# Minibinder design against a Thermoprotei HTH arsR-type protein

The target was an HTH arsR-type (helix-turn-helix) domain-containing protein from Thermoprotei, possibly a single domain of it. The site was a mostly helical surface mixing hydrophobic and charged side chains. All structures, and the direction of every change in binding, came from computation and were never checked by experiment.

Target sequence: MSDDIYEALSSLDPVLRHPTRFAIITLLIVSGPQTEGDISKKLRISGGPLSTHIKRLVEAGYVEAKKYPTLRGPRTYIIVTEKGVKAYHEYVSLLERIVDKARRAREKEEKK

Starting 71-residue binder: DEEEEELEELIKLARKAMKNGMDEETLIQLAALFHEKFIEIFEESGDIDPEIIEKVLEGALFVIKALFKKS

Structure prediction before any mutation:
Amino acid sequence: MSDDIYEALSSLDPVLRHPTRFAIITLLIVSGPQTEGDISKKLRISGGPLSTHIKRLVEAGYVEAKKYPTLRGPRTYIIVTEKGVKAYHEYVSLLERIVDKARRAREKEEKK
Amino acid sequence: DEEEEELEELIKLARKAMKNGMDEETLIQLAALFHEKFIEIFEESGDIDPEIIEKVLEGALFVIKALFKKS
Repeated sequence: MSDDIYEALSSLDPVLRHPTRFAIITLLIVSGPQTEGDISKKLRISGGPLSTHIKRLVEAGYVEAKKYPTLRGPRTYIIVTEKGVKAYHEYVSLLERIVDKARRAREKEEKK
Repeated sequence: DEEEEELEELIKLARKAMKNGMDEETLIQLAALFHEKFIEIFEESGDIDPEIIEKVLEGALFVIKALFKKS
């Protein structure tokens, strides 16, 4: 049981496992497209570190940066991709499996 | 243990926040906070306590599920 839990934990997606990147992709999935300024403000992340984490998400194919024309000029939005949505849901599903494994391990100890 | 007591306080806070209708941004931050605590425990511990993992991840999953029900 502990080997099963450890194996599941070790298989967590390293891109999404980082707390800052997990927060970013959660925001984008829940709230839709956001500028970097929106993300920085809503999650209280400094611009330099934020830019680095967005780059990692882009490199994984989980988000993309797109320019859209607006009345005030072009604006760049960060948008979760279909691959990113799938990866996020698979990540959450694995977290659910870990909880189930942990619960079963605790219940076995209680029955002894 | 201080970690178990801290986790129980976080879970109580999350449930209270959800009952009081906290905004989407606050719920996202709570989900991220629970997830961050889980990662810290995993990275700091060689022997992972299943009870602590269960409580922290249940907190994260509870908030995440609430976020997607509100959308």

The binder faced the site with its second and third helices. Each trial mutated the incumbent, the best design so far, and was compared with it.

Trial 1. The variant p.Gln29Arg + p.Ile64Val was a poorer predicted binder. Binder Gln29 had hydrogen-bonded to the backbone of target Lys42; arginine lost that bond and lay against the similarly charged target Arg44. The shorter Val64 only grazed target Phe22, where isoleucine had rested. Either change could have been responsible.

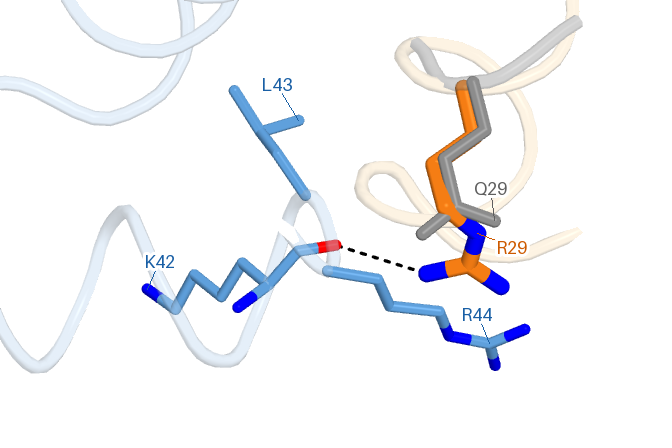
p.Gln29Arg near target Lys42, Leu43 and Arg44, with the old side chain gray, the new one orange and target residues blue. Only one of the repeated predictions is pictured each time, with dashes for its possible hydrogen bonds; the text counts only contacts that most of the models share.

Trial 2. With p.Glu24Arg + p.Glu58Asp, predicted binding was essentially unchanged. Binder position 24 traded a hydrogen bond to target Ser31 for one to the backbone of target Val30. Asp58 kept the salt bridge to target Arg103 but no longer reached target Val99. The starting design remained the incumbent.

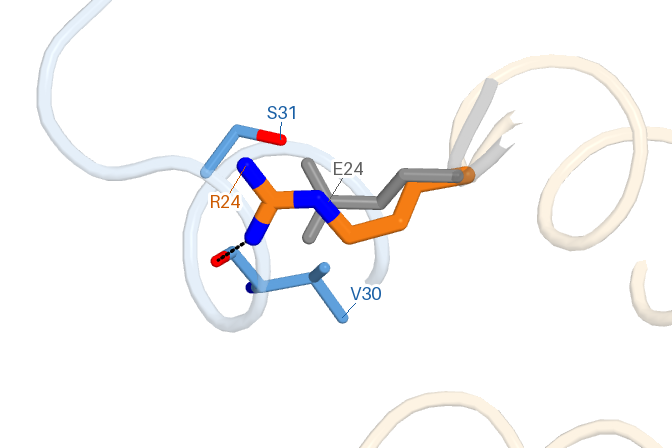
p.Glu24Arg near target Val30 and Ser31.

Trial 3. The set p.Ala31Gly + p.Ile48Val + p.Leu67Arg + p.Phe68Leu was predicted to destabilize the complex greatly, and no reliable binding arrangement emerged. Binder Leu67 and Phe68 had covered a hydrophobic patch around target Val30. A charge there, or a flexible glycine within the second helix, may have been costly, but the cause could not be isolated.

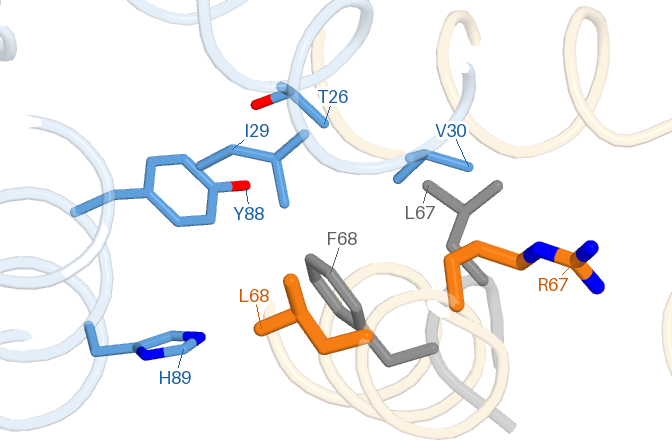
p.Phe68Leu and p.Leu67Arg with target Thr26, Ile29, Val30, Tyr88 and His89.

Trial 4. The pair p.Asp1Ser + p.Pro50Tyr gave a better predicted binder, which became the incumbent. Binder Tyr50 kept proline's contacts with target Ala102 and Ala105 and also reached target Ile5. Position 1 made no lasting contact in either form, so the larger ring was the likelier, though unproven, explanation.

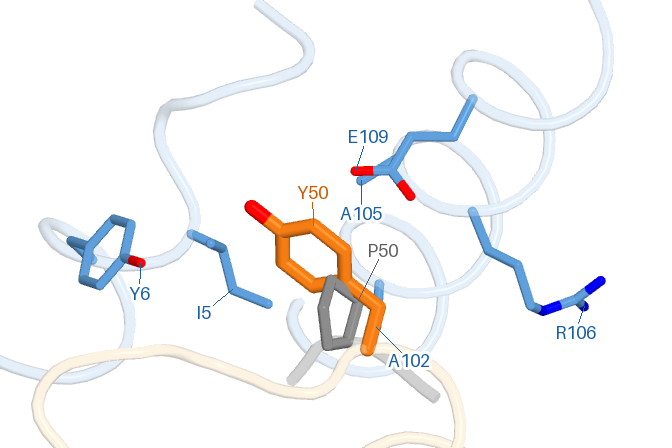
p.Pro50Tyr with target Ile5, Ala102 and Ala105.

Trial 5. Predicted binding was far weaker for p.Phe42Leu + p.Glu54Lys + p.Glu58Lys + p.Leu61Tyr, which could not be placed on the target with confidence. Binder Glu54 had formed salt bridges with target Arg103 and Arg106, and Glu58 with Arg103. Reversing both charges plausibly turned attraction into repulsion, while tyrosine may have crowded target Leu95 and Glu96.

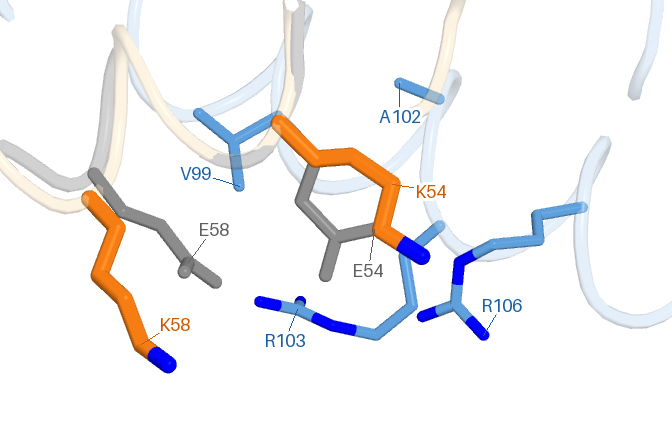
p.Glu54Lys and p.Glu58Lys, laid onto the earlier design's pose, near target Arg103 and Arg106.

Trial 6. The combination p.Gln29Trp + p.Phe42Pro + p.Leu57Trp produced a much poorer predicted binder, with no trustworthy model of the complex. Proline tends to break helices, and here it replaced a binder residue touching target Leu9 and Arg17. Tryptophan may also have been too bulky where Leu57 had met target Ile98 and Val99.

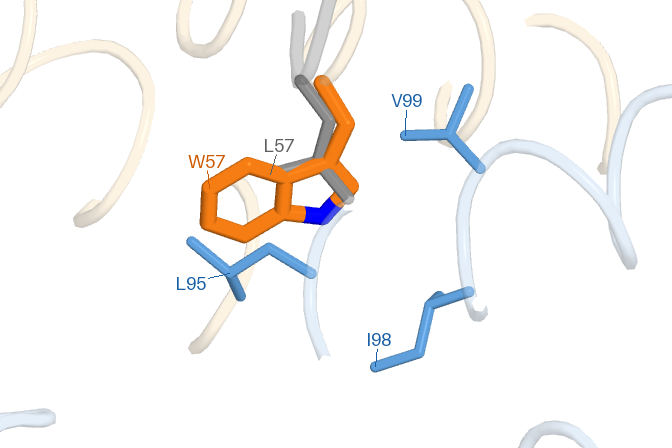
p.Leu57Trp with target Leu95, Ile98 and Val99.

Trial 7. For p.Leu57Ala + p.Ala60Ile, predicted binding was weaker. Binder Ala57 gave up leucine's close fit against target Ile98 and Val99, and the salt bridge from binder Lys65 to target Glu96 disappeared. Ile60 gained contact with target Phe22 and Leu95, apparently without compensating.

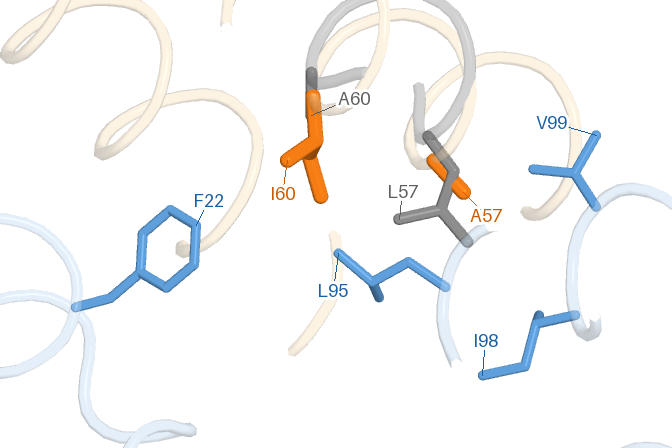
p.Leu57Ala and p.Ala60Ile with target Phe22, Leu95, Ile98 and Val99.

Trial 8. Together, p.His35Met + p.Phe42Tyr + p.Glu54Trp were predicted to destabilize the complex. Binder Met35 stayed against target Phe22 and Tyr91 but lacked histidine's hydrogen bond to Tyr91. Trp54 spread over target Arg103 and Arg106 without salt bridges, and Tyr42 lost touch with target Arg17. Added hydrophobic contact seemed a poor exchange for these polar interactions.

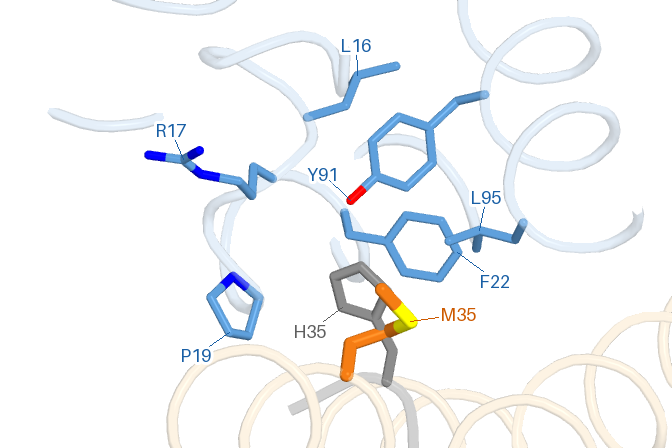
p.His35Met with target Arg17, Phe22, Tyr91 and Leu95.

Trial 9. The mutations p.Glu51Leu + p.Ser71Ala left predicted binding about the same and were not kept. Binder Glu51 had leaned on target Arg106 without forming a salt bridge, and leucine did likewise. Position 71 had no persistent contact before or after.

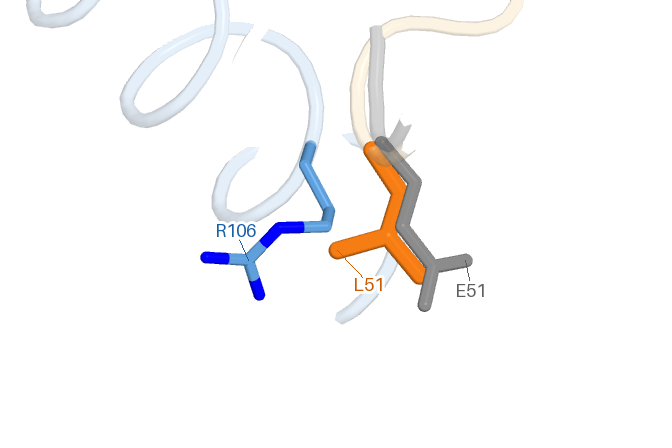
p.Glu51Leu beside target Arg106.

Trial 10. Predicted binding was stronger with p.Gln29Arg + p.Glu43Asp + p.Glu58Lys, and this variant became the incumbent. Unlike in trial 1, binder Arg29 kept the hydrogen bond to the backbone of target Lys42 and touched target Leu43, although target Arg44 remained close. Asp43 preserved the salt bridge to target Arg17. Lys58 still met target Val99 but lost the bridge to Arg103, so the contacts explained the gain only in part.

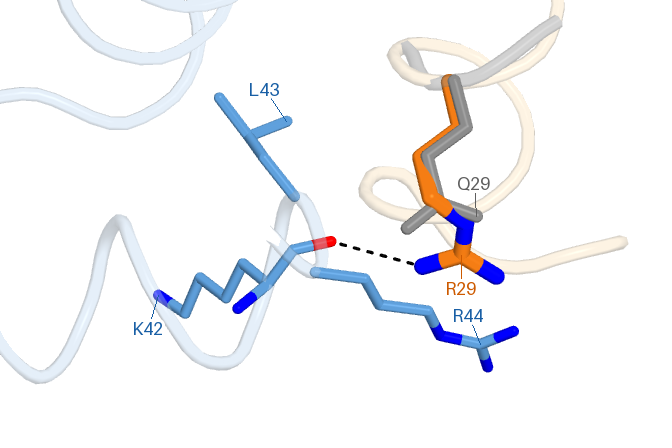
p.Gln29Arg with target Lys42, Leu43 and Arg44.

Trial 11. The pair p.Glu24Ile + p.Phe42Ile was predicted to stabilize the complex and was carried forward. Binder Ile24 lost the hydrogen bond to target Ser31, while Ile42 touched target Leu9 as phenylalanine had. Elsewhere, binder Phe38 reached target Ile98 and binder Arg29 settled against target Arg44. The mutated positions' own contacts did not account for the improvement.

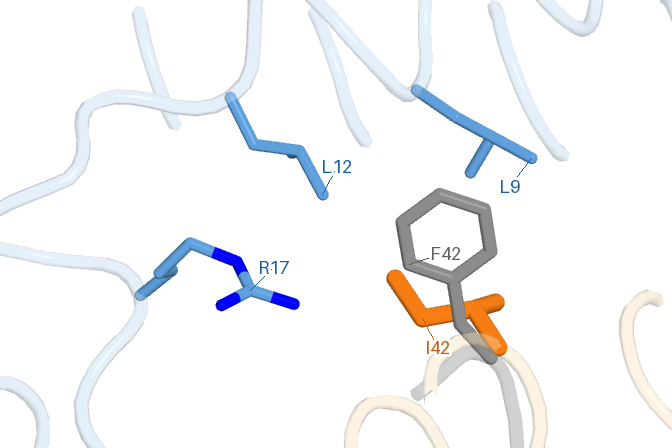
p.Phe42Ile with target Leu9, Leu12 and Arg17.

Trial 12. Introducing p.Glu25Gln + p.Glu36Ile + p.Ile42Leu + p.Phe68Val made a poorer predicted binder. The first three positions kept their target partners, Lys42, Pro19 and Leu9 respectively. Binder Val68, however, no longer reached target Ile29, Val30 or Tyr88. Uncovering that patch was a plausible cause, alongside contacts lost at binder Phe38 and Leu57.

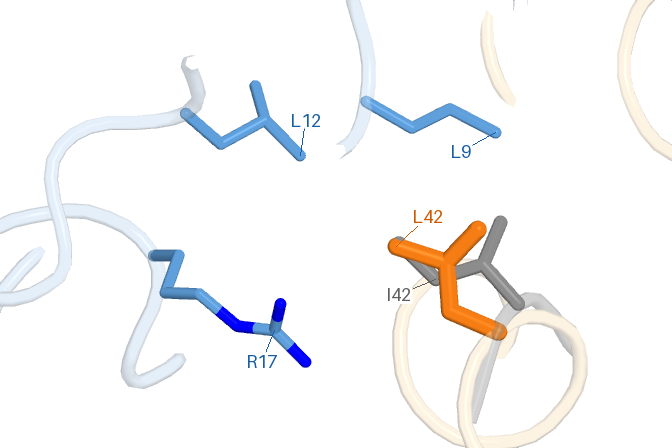
p.Ile42Leu with target Leu9, Leu12 and Arg17.

Trial 13. With p.Glu25Lys + p.Leu67Glu, predicted binding was weaker. Binder position 25 still lay against target Lys42, but now shared its positive charge. Glu67 brought an acid near hydrophobic target Val30, which leucine had brushed. Both placements looked chemically unfavorable.

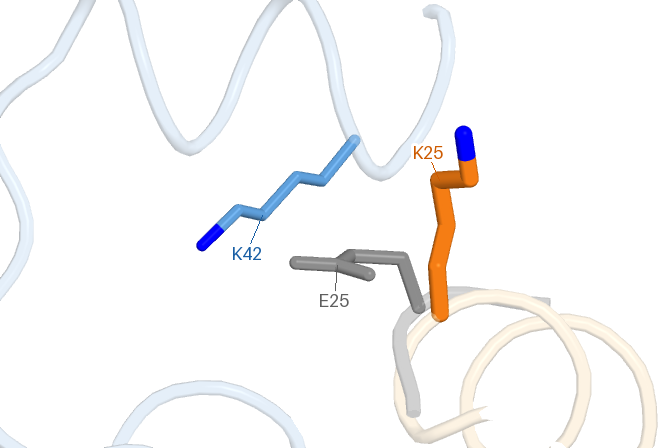
p.Glu25Lys beside target Lys42.

Trial 14. The set p.Lys16Glu + p.Thr26Glu + p.Glu51Leu + p.Val63Leu made no clear difference to predicted binding and was set aside. Binder positions 16, 26 and 63 stayed clear of the interface, and Leu51 again matched glutamate's contact with target Arg106.

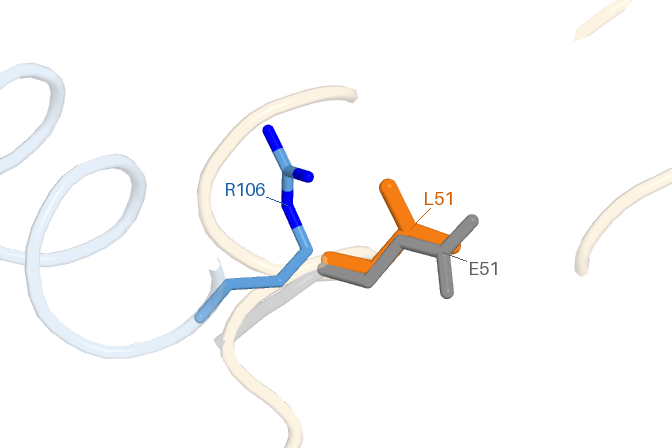
p.Glu51Leu next to target Arg106.

Trial 15. The variant p.His35Gln + p.Lys37Phe + p.Ser71Ala was a comparable predicted binder and did not displace the incumbent. Binder Gln35 kept the hydrogen bond to target Tyr91 and added one to the backbone of target Arg17, which may explain why it was tolerated. Position 37 made no lasting contact, and position 71 only skimmed target Val30.

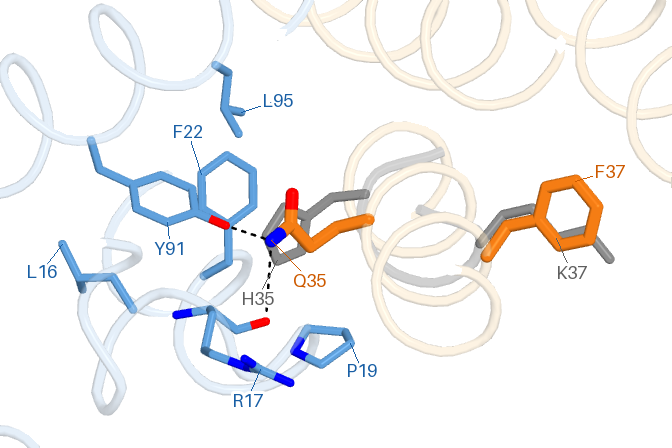
p.His35Gln and p.Lys37Phe, with target Arg17, Pro19, Phe22 and Tyr91.

Trial 16. Predicted binding held level for p.Ile28Ala + p.Tyr50Val + p.Phe68Leu, so the incumbent stayed. Binder Ala28 retained only target Leu27, Val50 exchanged target Ile5 for Arg106, and Leu68 shifted to target His89. New contacts, including binder Ile39 with target Pro19 and binder Ile64 with target Val92, may have offset the smaller side chains.

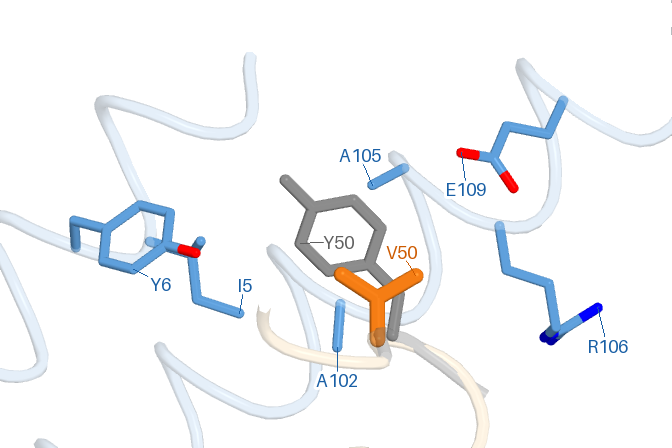
p.Tyr50Val with target Ile5, Ala102, Ala105 and Arg106.

Trial 17. The combination p.Gly21Asn + p.Ala31Met + p.Leu57Ile + p.Leu67Ile yielded a better predicted binder and became the incumbent. Binder Ala31 had hardly reached target Phe22, whereas methionine lay against Phe22, Ala23 and Thr26. Ile67 sat more closely on target Thr26 and Val30, Ile57 kept leucine's partners, and Asn21 stayed off the interface. Fuller hydrophobic coverage probably helped, though no mutation was tested alone.

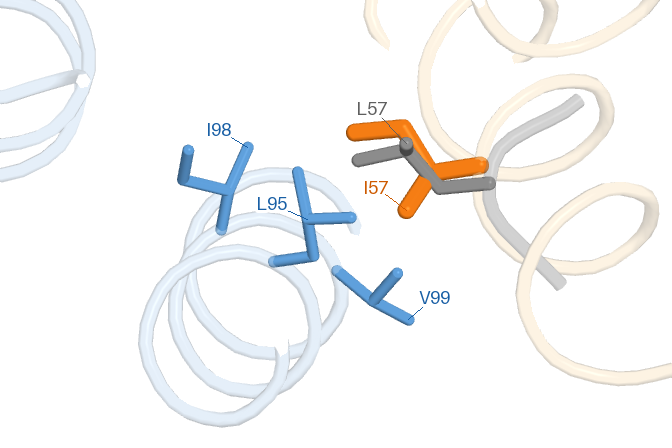
p.Leu57Ile with target Leu95, Ile98 and Val99.

The best design came from trial 17 and combined the mutations of trials 4, 10, 11 and 17. It was a far better predicted binder than the start, with a confidently modelled interface.

Final sequence: SEEEEELEELIKLARKAMKNNMDIETLIRLMALFHEKFIEIIDESGDIDYEIIEKVIKGALFVIKAIFKKS

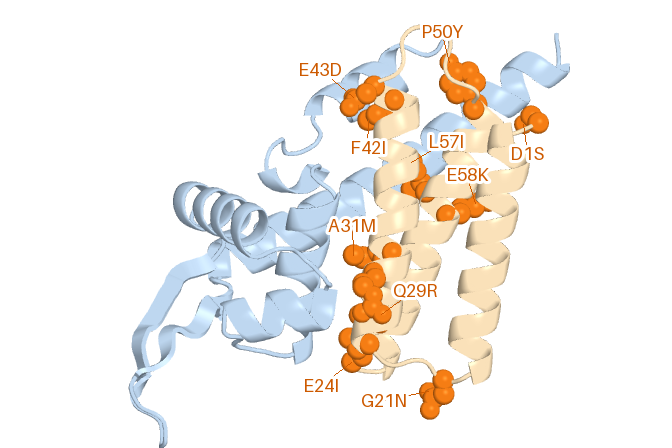
The final complex, with the target pale blue, the binder pale orange and side chains differing from the start as orange spheres.

For this target, the predictions favored a hydrophobic core of contacts with selected polar anchors. Binder Ile28, Met31, Ile64, Ile67 and Phe68 covered the stretch from target Phe22 to Val30, while Phe38, Ile42, Ile57 and Leu61 lined the surface containing target Leu9, Leu95, Ile98 and Val99. Tyr50 extended coverage to target Ile5, although smaller residues at binder positions 28, 50 and 68 were tolerated together.

Favored designs also kept a hydrogen-bonding side chain at binder position 35 for target Tyr91, an acid at 43 for target Arg17, and an acid at 54 for target Arg106. Positions 51 and 58 were more permissive about charge. Because mutations came in groups, the cautions were inferences: the predictions argued against a charge at 67, lysine at 25 or 54, alanine or tryptophan at 57, valine at 64 or 68, and glycine or proline within the second helix.